# Fitting an antibody Fv to mycothiol acetyltransferase

Target, mycothiol acetyltransferase from Actinomycetes: MRAGIVVESSPVLDLGEVTALYRAVGWTAYADDVATLEAALAGSSRVVAARRDGRLVGLARVISDGATICYLQDVLVHPDAQRAGVGRALVLSALEPYAAVRQKVLLTDDEPGQRAFYESLGYRETRDHDAGSLRAFVRFDS

Starting antibody Fv, heavy then light chain, each numbered sequentially: VH: EVQLQESGAELMKPGASVKISCKATGYDIEYSEMEWIKQRPGHSLEWIGEIDSLRGKTYYNEKVKGKVTFTADASSNTAYMQLSSLTSEDSAVYYCARGFDFFAYWGQGTTLTVSS VL: DIELTQSPATLSVTPGDSVSLSCRASQSVDQYLHWYQQKSHESPRLLIKYASTRESGIPSRFSGSGSGTDFTLSINSVETEDFGVYFCQQGDELPLTFGGGTKLDIK

This is the structural model for those sequences.
Amino acid sequence: MRAGIVVESSPVLDLGEVTALYRAVGWTAYADDVATLEAALAGSSRVVAARRDGRLVGLARVISDGATICYLQDVLVHPDAQRAGVGRALVLSALEPYAAVRQKVLLTDDEPGQRAFYESLGYRETRDHDAGSLRAFVRFDS
Amino acid sequence: EVQLQESGAELMKPGASVKISCKATGYDIEYSEMEWIKQRPGHSLEWIGEIDSLRGKTYYNEKVKGKVTFTADASSNTAYMQLSSLTSEDSAVYYCARGFDFFAYWGQGTTLTVSS
Amino acid sequence: DIELTQSPATLSVTPGDSVSLSCRASQSVDQYLHWYQQKSHESPRLLIKYASTRESGIPSRFSGSGSGTDFTLSINSVETEDFGVYFCQQGDELPLTFGGGTKLDIK
């Protein structure tokens, strides 16, 4: 059954298959530090997965207090399994229990298509939100 | 710089067996499925099957069941296809390719000629 | 098995012409239809994936359209490097299958 990609809202994940997915999408820093990756998955409020014929081909995870803020992290689709709607299905499944949480946040790279993708899901860049009155600040320690 | 390098052309007798190799560079073969495709002269492309070396699973087109065996060696980053009991119908170019639903990367092809 | 029927079998054109190549599936393959180019003595090259998404590095004169059973590859202003054979392939259902090809010849 080739065409069936199934999104799992309570996946049982093996670290070997997760590491393989992160490496396949080129996120090697995560894959090279398996202990940190394991801690990140365990510390996430929700992890959803996509599988094709049992093979892990997608992942998304959420960090949330369940009440006021929901941070969408690590939306991954295997490059060889990219088909219309897989990334969208992952995000919709990841966010499904957080419909009542008002503040939805993410960070993404400046790649063509990322803006259109997240805008189709109801996100706006902070400069476009509320007449440009919103600001975001980031810091990366390392 | 994903590249797939296949073994060289083969001239074989009917009834023999042959093993074609496909060495991947630029990625680890356990991170993607390897596909095998046949093209006889003047004909279209025919999907033979695939190997998922991470999970150790193989899938064969029913038309080639019993003819073809896929294996892989992670330490050499090489996939293999063995054809057995060769006949003239097995004369073709054989490609390895990387992909699930579509094939973005292709080997250069291995020409197999089976003649008496 | 899903049969893909390509038409025409051969299409002779002059550089600068615009052409459309047809692929029809025996049952719906949704959007899981892909297009390849194969030149003499070369491996196939992916052009279009998922009916309409151009692969990276493919010139914008190539475009794809359709869904379900009827699909079209369009080449706007054919160039001499475009001559060769074009295949469609469905990725919806095993076994994966290819069309018979359309040969694009210089007139």

Every structure here is a model, and every verdict on binding rests on a computed score for the modelled interface, not on a measurement.

## Trial 1: heavy-chain D101L with light-chain Y32F

What happens when a charge and a hydroxyl are removed together? Heavy-chain D101, in CDR-H3, forms salt bridges with the target's R2 and R52. Light-chain Y32, in CDR-L1, packs against the target's R83 and hydrogen-bonds to it. The variant puts leucine at the first position and phenylalanine at the second.

Result: the variant is predicted to bind worse, so the starting design remains the running best. The model places neither new side chain reliably, so there are no new contacts to read. Leucine cannot form a salt bridge and phenylalanine lacks tyrosine's hydroxyl, so either loss may contribute; the pair cannot be separated.

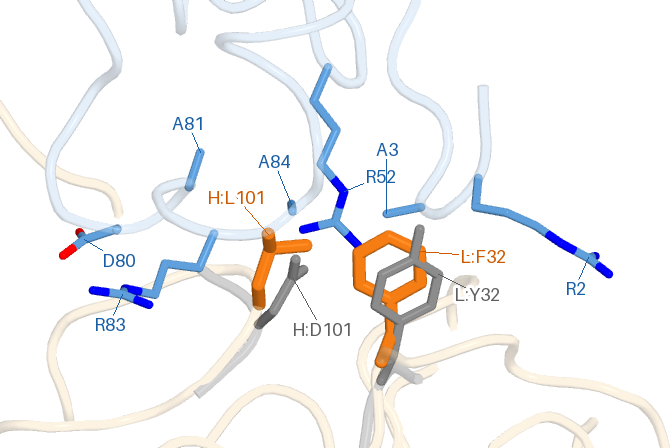
Heavy-chain D101L and light-chain Y32F near the target's R2, R52 and R83, with the old side chains gray, the new ones orange and the target's residues blue. These views use one predicted model apiece and draw its polar contacts as dashes; the text counts only contacts that most of the models share.

## Trial 2: heavy-chain R55N

Can a shorter, neutral side chain replace an arginine in CDR-H2? Heavy-chain R55 hydrogen-bonds to the backbone of the target's D53 and packs on the target's G54 and R55, in and beside a loop.

Result: computed binding goes down, and the mutation is not kept. The variant's pose is too uncertain to show what N55 touches. Asparagine is polar but smaller and uncharged, so the likely cost is arginine's reach, its positive charge near D53, or both.

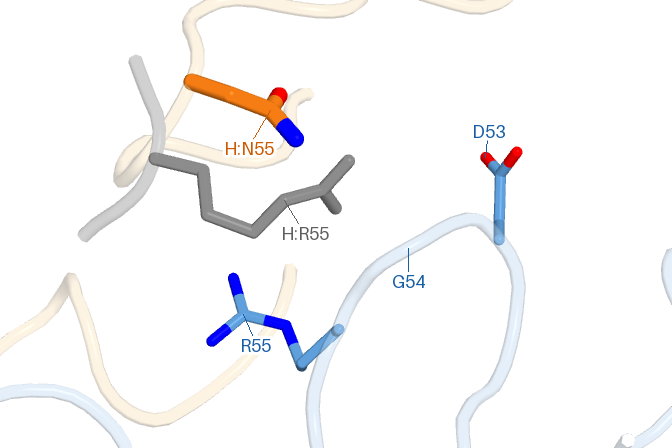
Heavy-chain R55N near the target's D53, G54 and R55.

## Trial 3: heavy-chain E50Q with heavy-chain D52V

How much do two acids in CDR-H2 matter? Heavy-chain E50 forms a salt bridge with the target's R2, and heavy-chain D52 forms one with the target's R55. This variant makes both positions neutral, with glutamine at 50 and valine at 52.

Result: the variant falls far behind in the prediction, and the running best stands. No dependable contacts can be assigned to Q50 or V52. Both mutations remove a negative charge that faces an arginine, which probably explains the drop, though not how it divides between them.

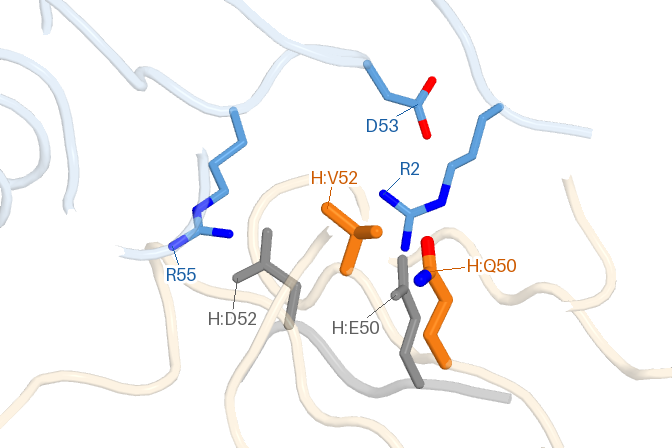
Heavy-chain E50Q and D52V near the target's R2, D53 and R55.

## Trial 4: heavy-chain S32T with light-chain L94S

Does a small change in CDR-H1 combine well with a polar swap in CDR-L3? Heavy-chain S32 hydrogen-bonds to the target's D80, and light-chain L94 packs on the target's R2. The variant carries threonine and serine at these positions.

Result: by the model, this variant is much less likely to bind, and neither mutation is carried forward. The predicted complex is too unsure to reveal new contacts. Serine offers less nonpolar surface than leucine, so lost packing on R2 is one plausible cause. Threonine keeps a hydroxyl but adds bulk, and its share of the result stays open.

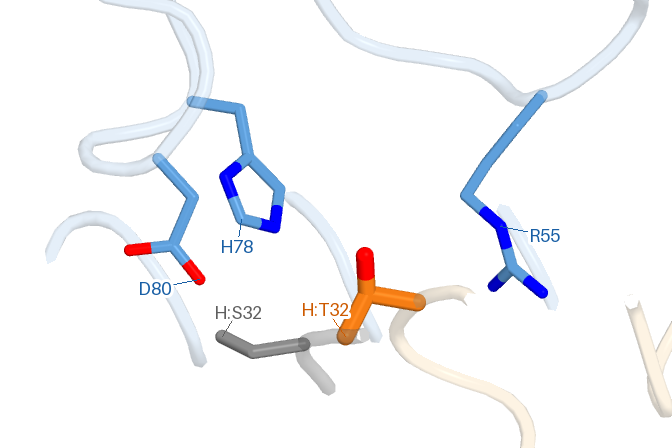
Heavy-chain S32T near the target's R55, H78 and D80.

## Trial 5: heavy-chain G99N

Is there room for a side chain in the middle of CDR-H3? Heavy-chain G99 only grazes the target's D80. The mutation to asparagine adds a polar side chain where there was none.

Result: predicted binding is much weaker, and G99 stays. The model does not settle on a trustworthy placement for N99. Since glycine contributes little contact of its own, the added size is the likelier problem, but the contacts do not prove it.

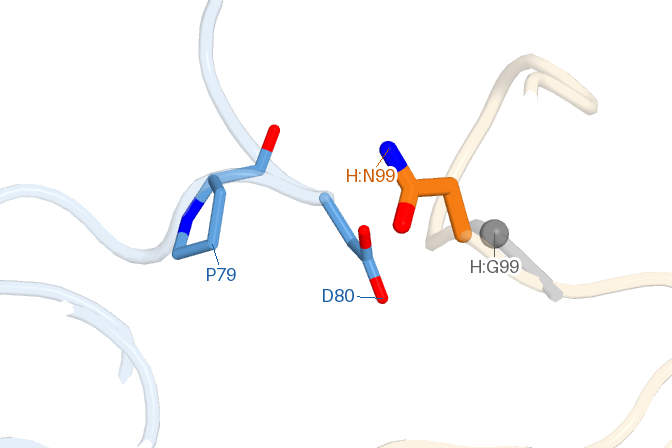
Heavy-chain G99N, laid onto the earlier design's pose, near the target's P79 and D80.

## Trial 6: heavy-chain D101N with heavy-chain F102I

What if D101 keeps a similar shape but loses its charge, while its neighbor loses its aromatic ring? Heavy-chain D101 bridges to the target's R2 and R52. Heavy-chain F102, also in CDR-H3, lies at the edge of contact with the target's P79, D80 and Q82.

Result: the variant comes out behind in the prediction, and the running best is unchanged. Once more, no clear set of new contacts emerges. Asparagine is close to aspartate in size but cannot form a salt bridge, so the missing charge is a reasonable suspect; F102I may also contribute.

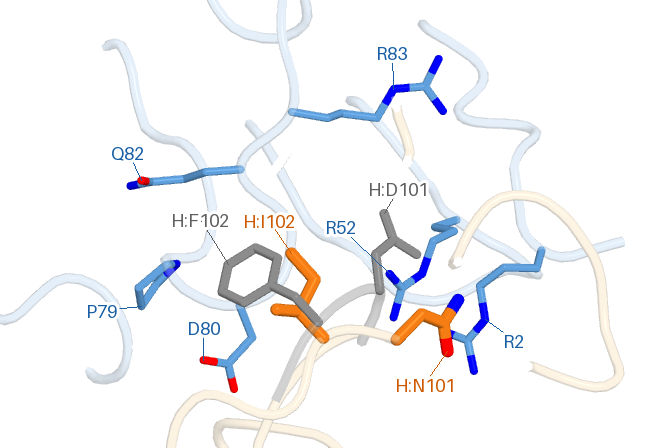
Heavy-chain D101N and F102I, laid onto the earlier design's pose, near the target's R2, R52 and D80.

## Trial 7: heavy-chain D52T

What does D52 contribute when it is changed alone? Its salt bridge with the target's R55, a strand residue, is the contact at stake. Threonine is polar but neutral.

Result: this variant is predicted to bind worse, and D52 is retained. T52 has no reliably modelled contacts. With no other mutation present, the drop belongs to this position, and losing the negative charge opposite R55 is the simplest explanation.

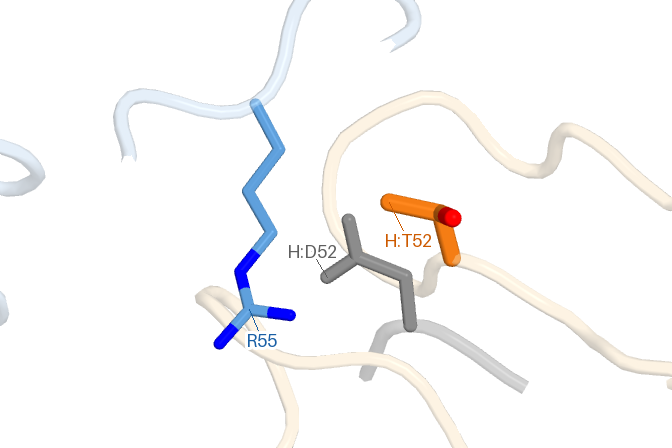
Heavy-chain D52T near the target's R55.

## Trial 8: heavy-chain Y31D

Would an acid suit the place of a tyrosine in CDR-H1? Heavy-chain Y31 packs on the target's A20 and R23, on a helix, and hydrogen-bonds to R23. Its backbone also hydrogen-bonds to the target's R55 and H78.

Result: computed binding goes up, and this variant becomes the running best. D31 packs on R23 and forms a salt bridge with it, while both backbone hydrogen bonds remain. Direct packing on A20 is gone, but heavy-chain L54 now packs on the target's E17 and R55. Heavy-chain D101 loses its bridge to R2, and heavy-chain E50 sits near the like-charged D53. The new charge pairing with R23 probably outweighs these costs.

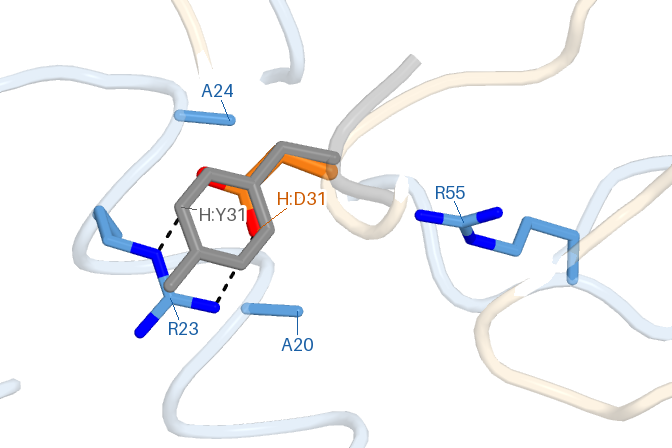
Heavy-chain Y31D near the target's A20, R23, A24 and R55.

## Trial 9: heavy-chain D28W with light-chain R54L

With D31 in place, can its neighbor in CDR-H1 give up its own charge? In the running best, heavy-chain D28 forms a salt bridge with the target's R23. Light-chain R54, in CDR-L2, has no steady contact with the target. The variant brings in tryptophan and leucine.

Result: the variant is more likely to bind, by the model, and both mutations are carried forward. W28 packs on R23, and light-chain L54 still makes no steady contact. Heavy-chain D31 adds packing on A24 and heavy-chain D101 on A3, while heavy-chain R55 stops packing on G54. A broad aromatic side chain can lie against arginine, which may explain the gain, but the two mutations are not separated here.

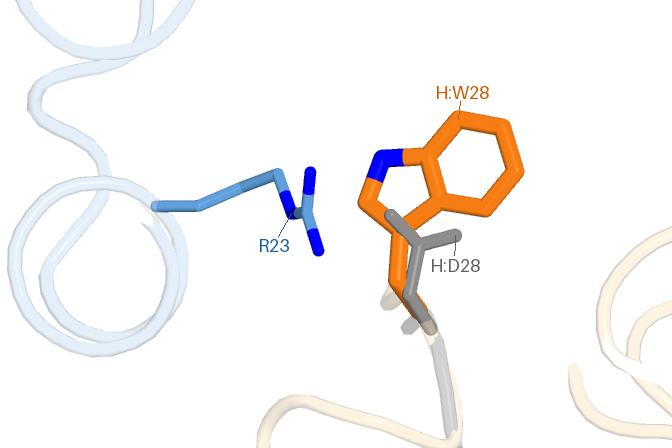
Heavy-chain D28W near the target's R23.

## Trial 10: heavy-chain R55L with heavy-chain G99A

Could a nonpolar residue serve at heavy-chain position 55, alongside the smallest possible side chain at 99? Heavy-chain R55 now hydrogen-bonds to the backbone of the target's D53 and packs on the target's R55. Heavy-chain G99 still only grazes D80.

Result: predicted binding is far weaker, and the running best holds. L55 packs on the target's G54 and R55, and A99 packs on D80. Heavy-chain K57 even picks up a hydrogen bond to D53's backbone, and heavy-chain E33 a salt bridge with the target's R55, while heavy-chain F102 loses its packing on D80. Leucine lacks arginine's charge and hydrogen bonding, a likely cost, yet the contacts do not fully account for so large a drop.

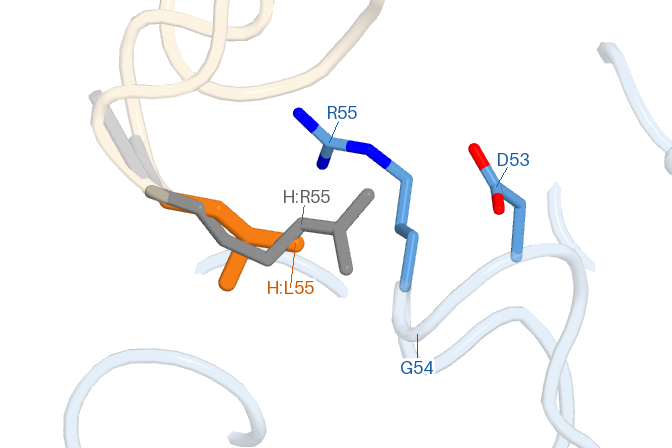
Heavy-chain R55L near the target's D53, G54 and R55.

## Trial 11: heavy-chain L54H

Does the tip of CDR-H2 need a nonpolar side chain? Heavy-chain L54 packs on the target's A20 and R55. The mutation puts histidine there, on its own.

Result: the variant comes out far behind, and L54 stays. H54 has only a marginal contact with R55 and none listed with A20. Heavy-chain D31 also loses its packing on A24, although heavy-chain F100 gains a backbone hydrogen bond to R2. Histidine is more polar than leucine, so it probably suits this packing spot less well.

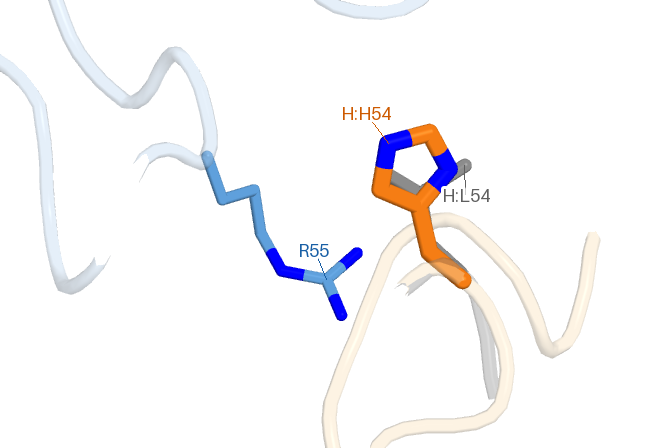
Heavy-chain L54H near the target's R55, with the old binder laid onto the new pose.

## Trial 12: heavy-chain D31N with light-chain L96Y

Is it D31's charge that matters, or its shape? Heavy-chain D31 packs on the target's A20, R23 and A24, bridges to R23, and makes backbone hydrogen bonds to R55 and H78. Light-chain L96, in CDR-L3, just grazes R2. The variant has asparagine and tyrosine.

Result: computed binding drops sharply, and neither mutation is kept. N31 retains the backbone hydrogen bonds and the packing on A24, but loses R23 and A20. Y96 gains a hydrogen bond to R2, evidently not enough to compensate. The missing charge on N31 is the likely cause, though Y96 could add to the harm.

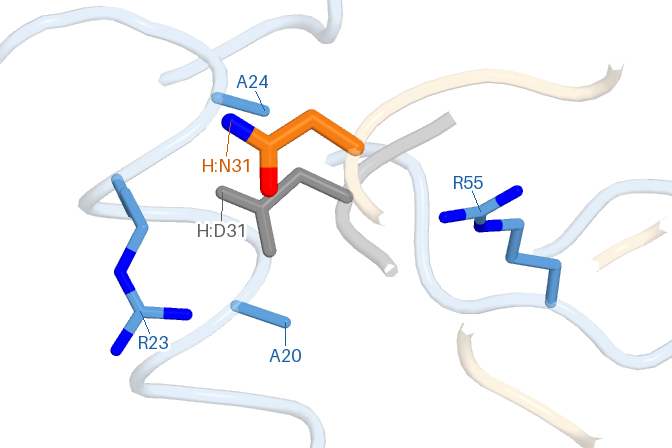
Heavy-chain D31N near the target's A20, R23, A24 and R55.

## Trial 13: heavy-chain F100D

If acids pair with this target's arginines, would one work in place of heavy-chain F100? This CDR-H3 residue packs on the target's R52.

Result: by the model, the variant is much less likely to bind, and F100 remains. D100 cannot be placed with confidence. Aspartate is small and lacks an aromatic ring, so a possible charge attraction to R52 apparently does not make up for the lost packing.

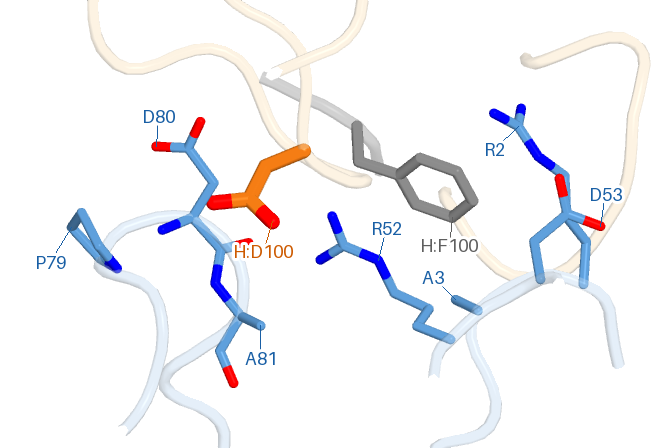
Heavy-chain F100D, laid onto the earlier design's pose, near the target's R2, R52 and D80.

## Trial 14: heavy-chain W28D with heavy-chain D31Y

What if both CDR-H1 positions return to their starting residues, leaving light-chain L54 as the only difference from the start? W28 packs on the target's R23. D31 packs on A20, R23 and A24, bridges to R23, and holds R55 and H78 through its backbone.

Result: this variant is predicted to bind far worse, and the running best keeps W28 and D31. D28 has no steady contact. Y31 retains the packing and backbone hydrogen bonds, but has a hydrogen bond to R23 instead of a salt bridge. Heavy-chain R98 gains packing on D80, while heavy-chain L54 loses R55, and heavy-chain D101 and light-chain Y32 lose A3. Losing both the charge pairing and the tryptophan packing at R23 likely matters.

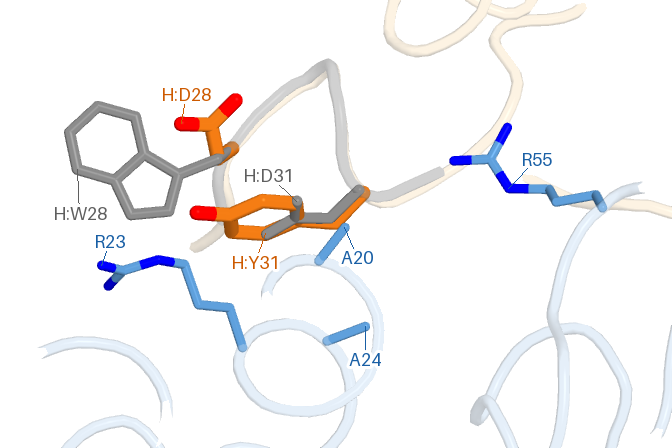
Heavy-chain W28D and D31Y near the target's A20, R23, A24 and R55.

## The overall best

The best design is the one from trial 9: the start plus heavy-chain Y31D and D28W and light-chain R54L. It is predicted to bind far better than the start.

Final design, heavy then light chain: VH: EVQLQESGAELMKPGASVKISCKATGYWIEDSEMEWIKQRPGHSLEWIGEIDSLRGKTYYNEKVKGKVTFTADASSNTAYMQLSSLTSEDSAVYYCARGFDFFAYWGQGTTLTVSS VL: DIELTQSPATLSVTPGDSVSLSCRASQSVDQYLHWYQQKSHESPRLLIKYASTLESGIPSRFSGSGSGTDFTLSINSVETEDFGVYFCQQGDELPLTFGGGTKLDIK

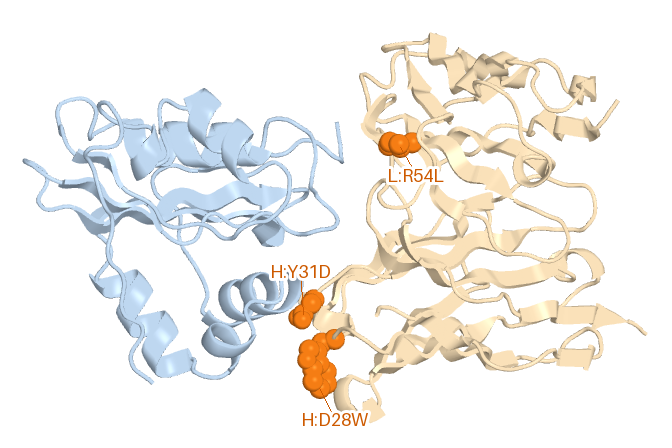
The whole final complex, with the target pale blue, the binder pale orange, and the side chains that differ from the start as orange spheres.

## What this target wants from a binder

The predictions favor acids facing the target's arginines. Heavy-chain position 31 has the clearest case: aspartate, paired with R23, comes out ahead of tyrosine when changed alone, and asparagine fares badly in a pair. Position 52 also favors aspartate, opposite R55. E50 and D101 look useful for the same reason, but were only changed alongside other residues.

Charge is not a universal answer. Heavy-chain position 100 favors phenylalanine on R52 over aspartate, and position 54 favors leucine on A20 and R55 over histidine. Tryptophan at 28 appears to suit R23 beside D31, though it was never tested alone.

Heavy-chain position 55 favors arginine near D53; asparagine alone and leucine in a pair both do worse. Position 99 favors glycine, since asparagine alone is strongly disfavored and alanine appears only in a losing pair. On the light chain, Y32 and L94 are best kept, with less certainty. The main things to avoid are neutralizing the acids that meet arginines, making the packing positions polar, and adding bulk at G99.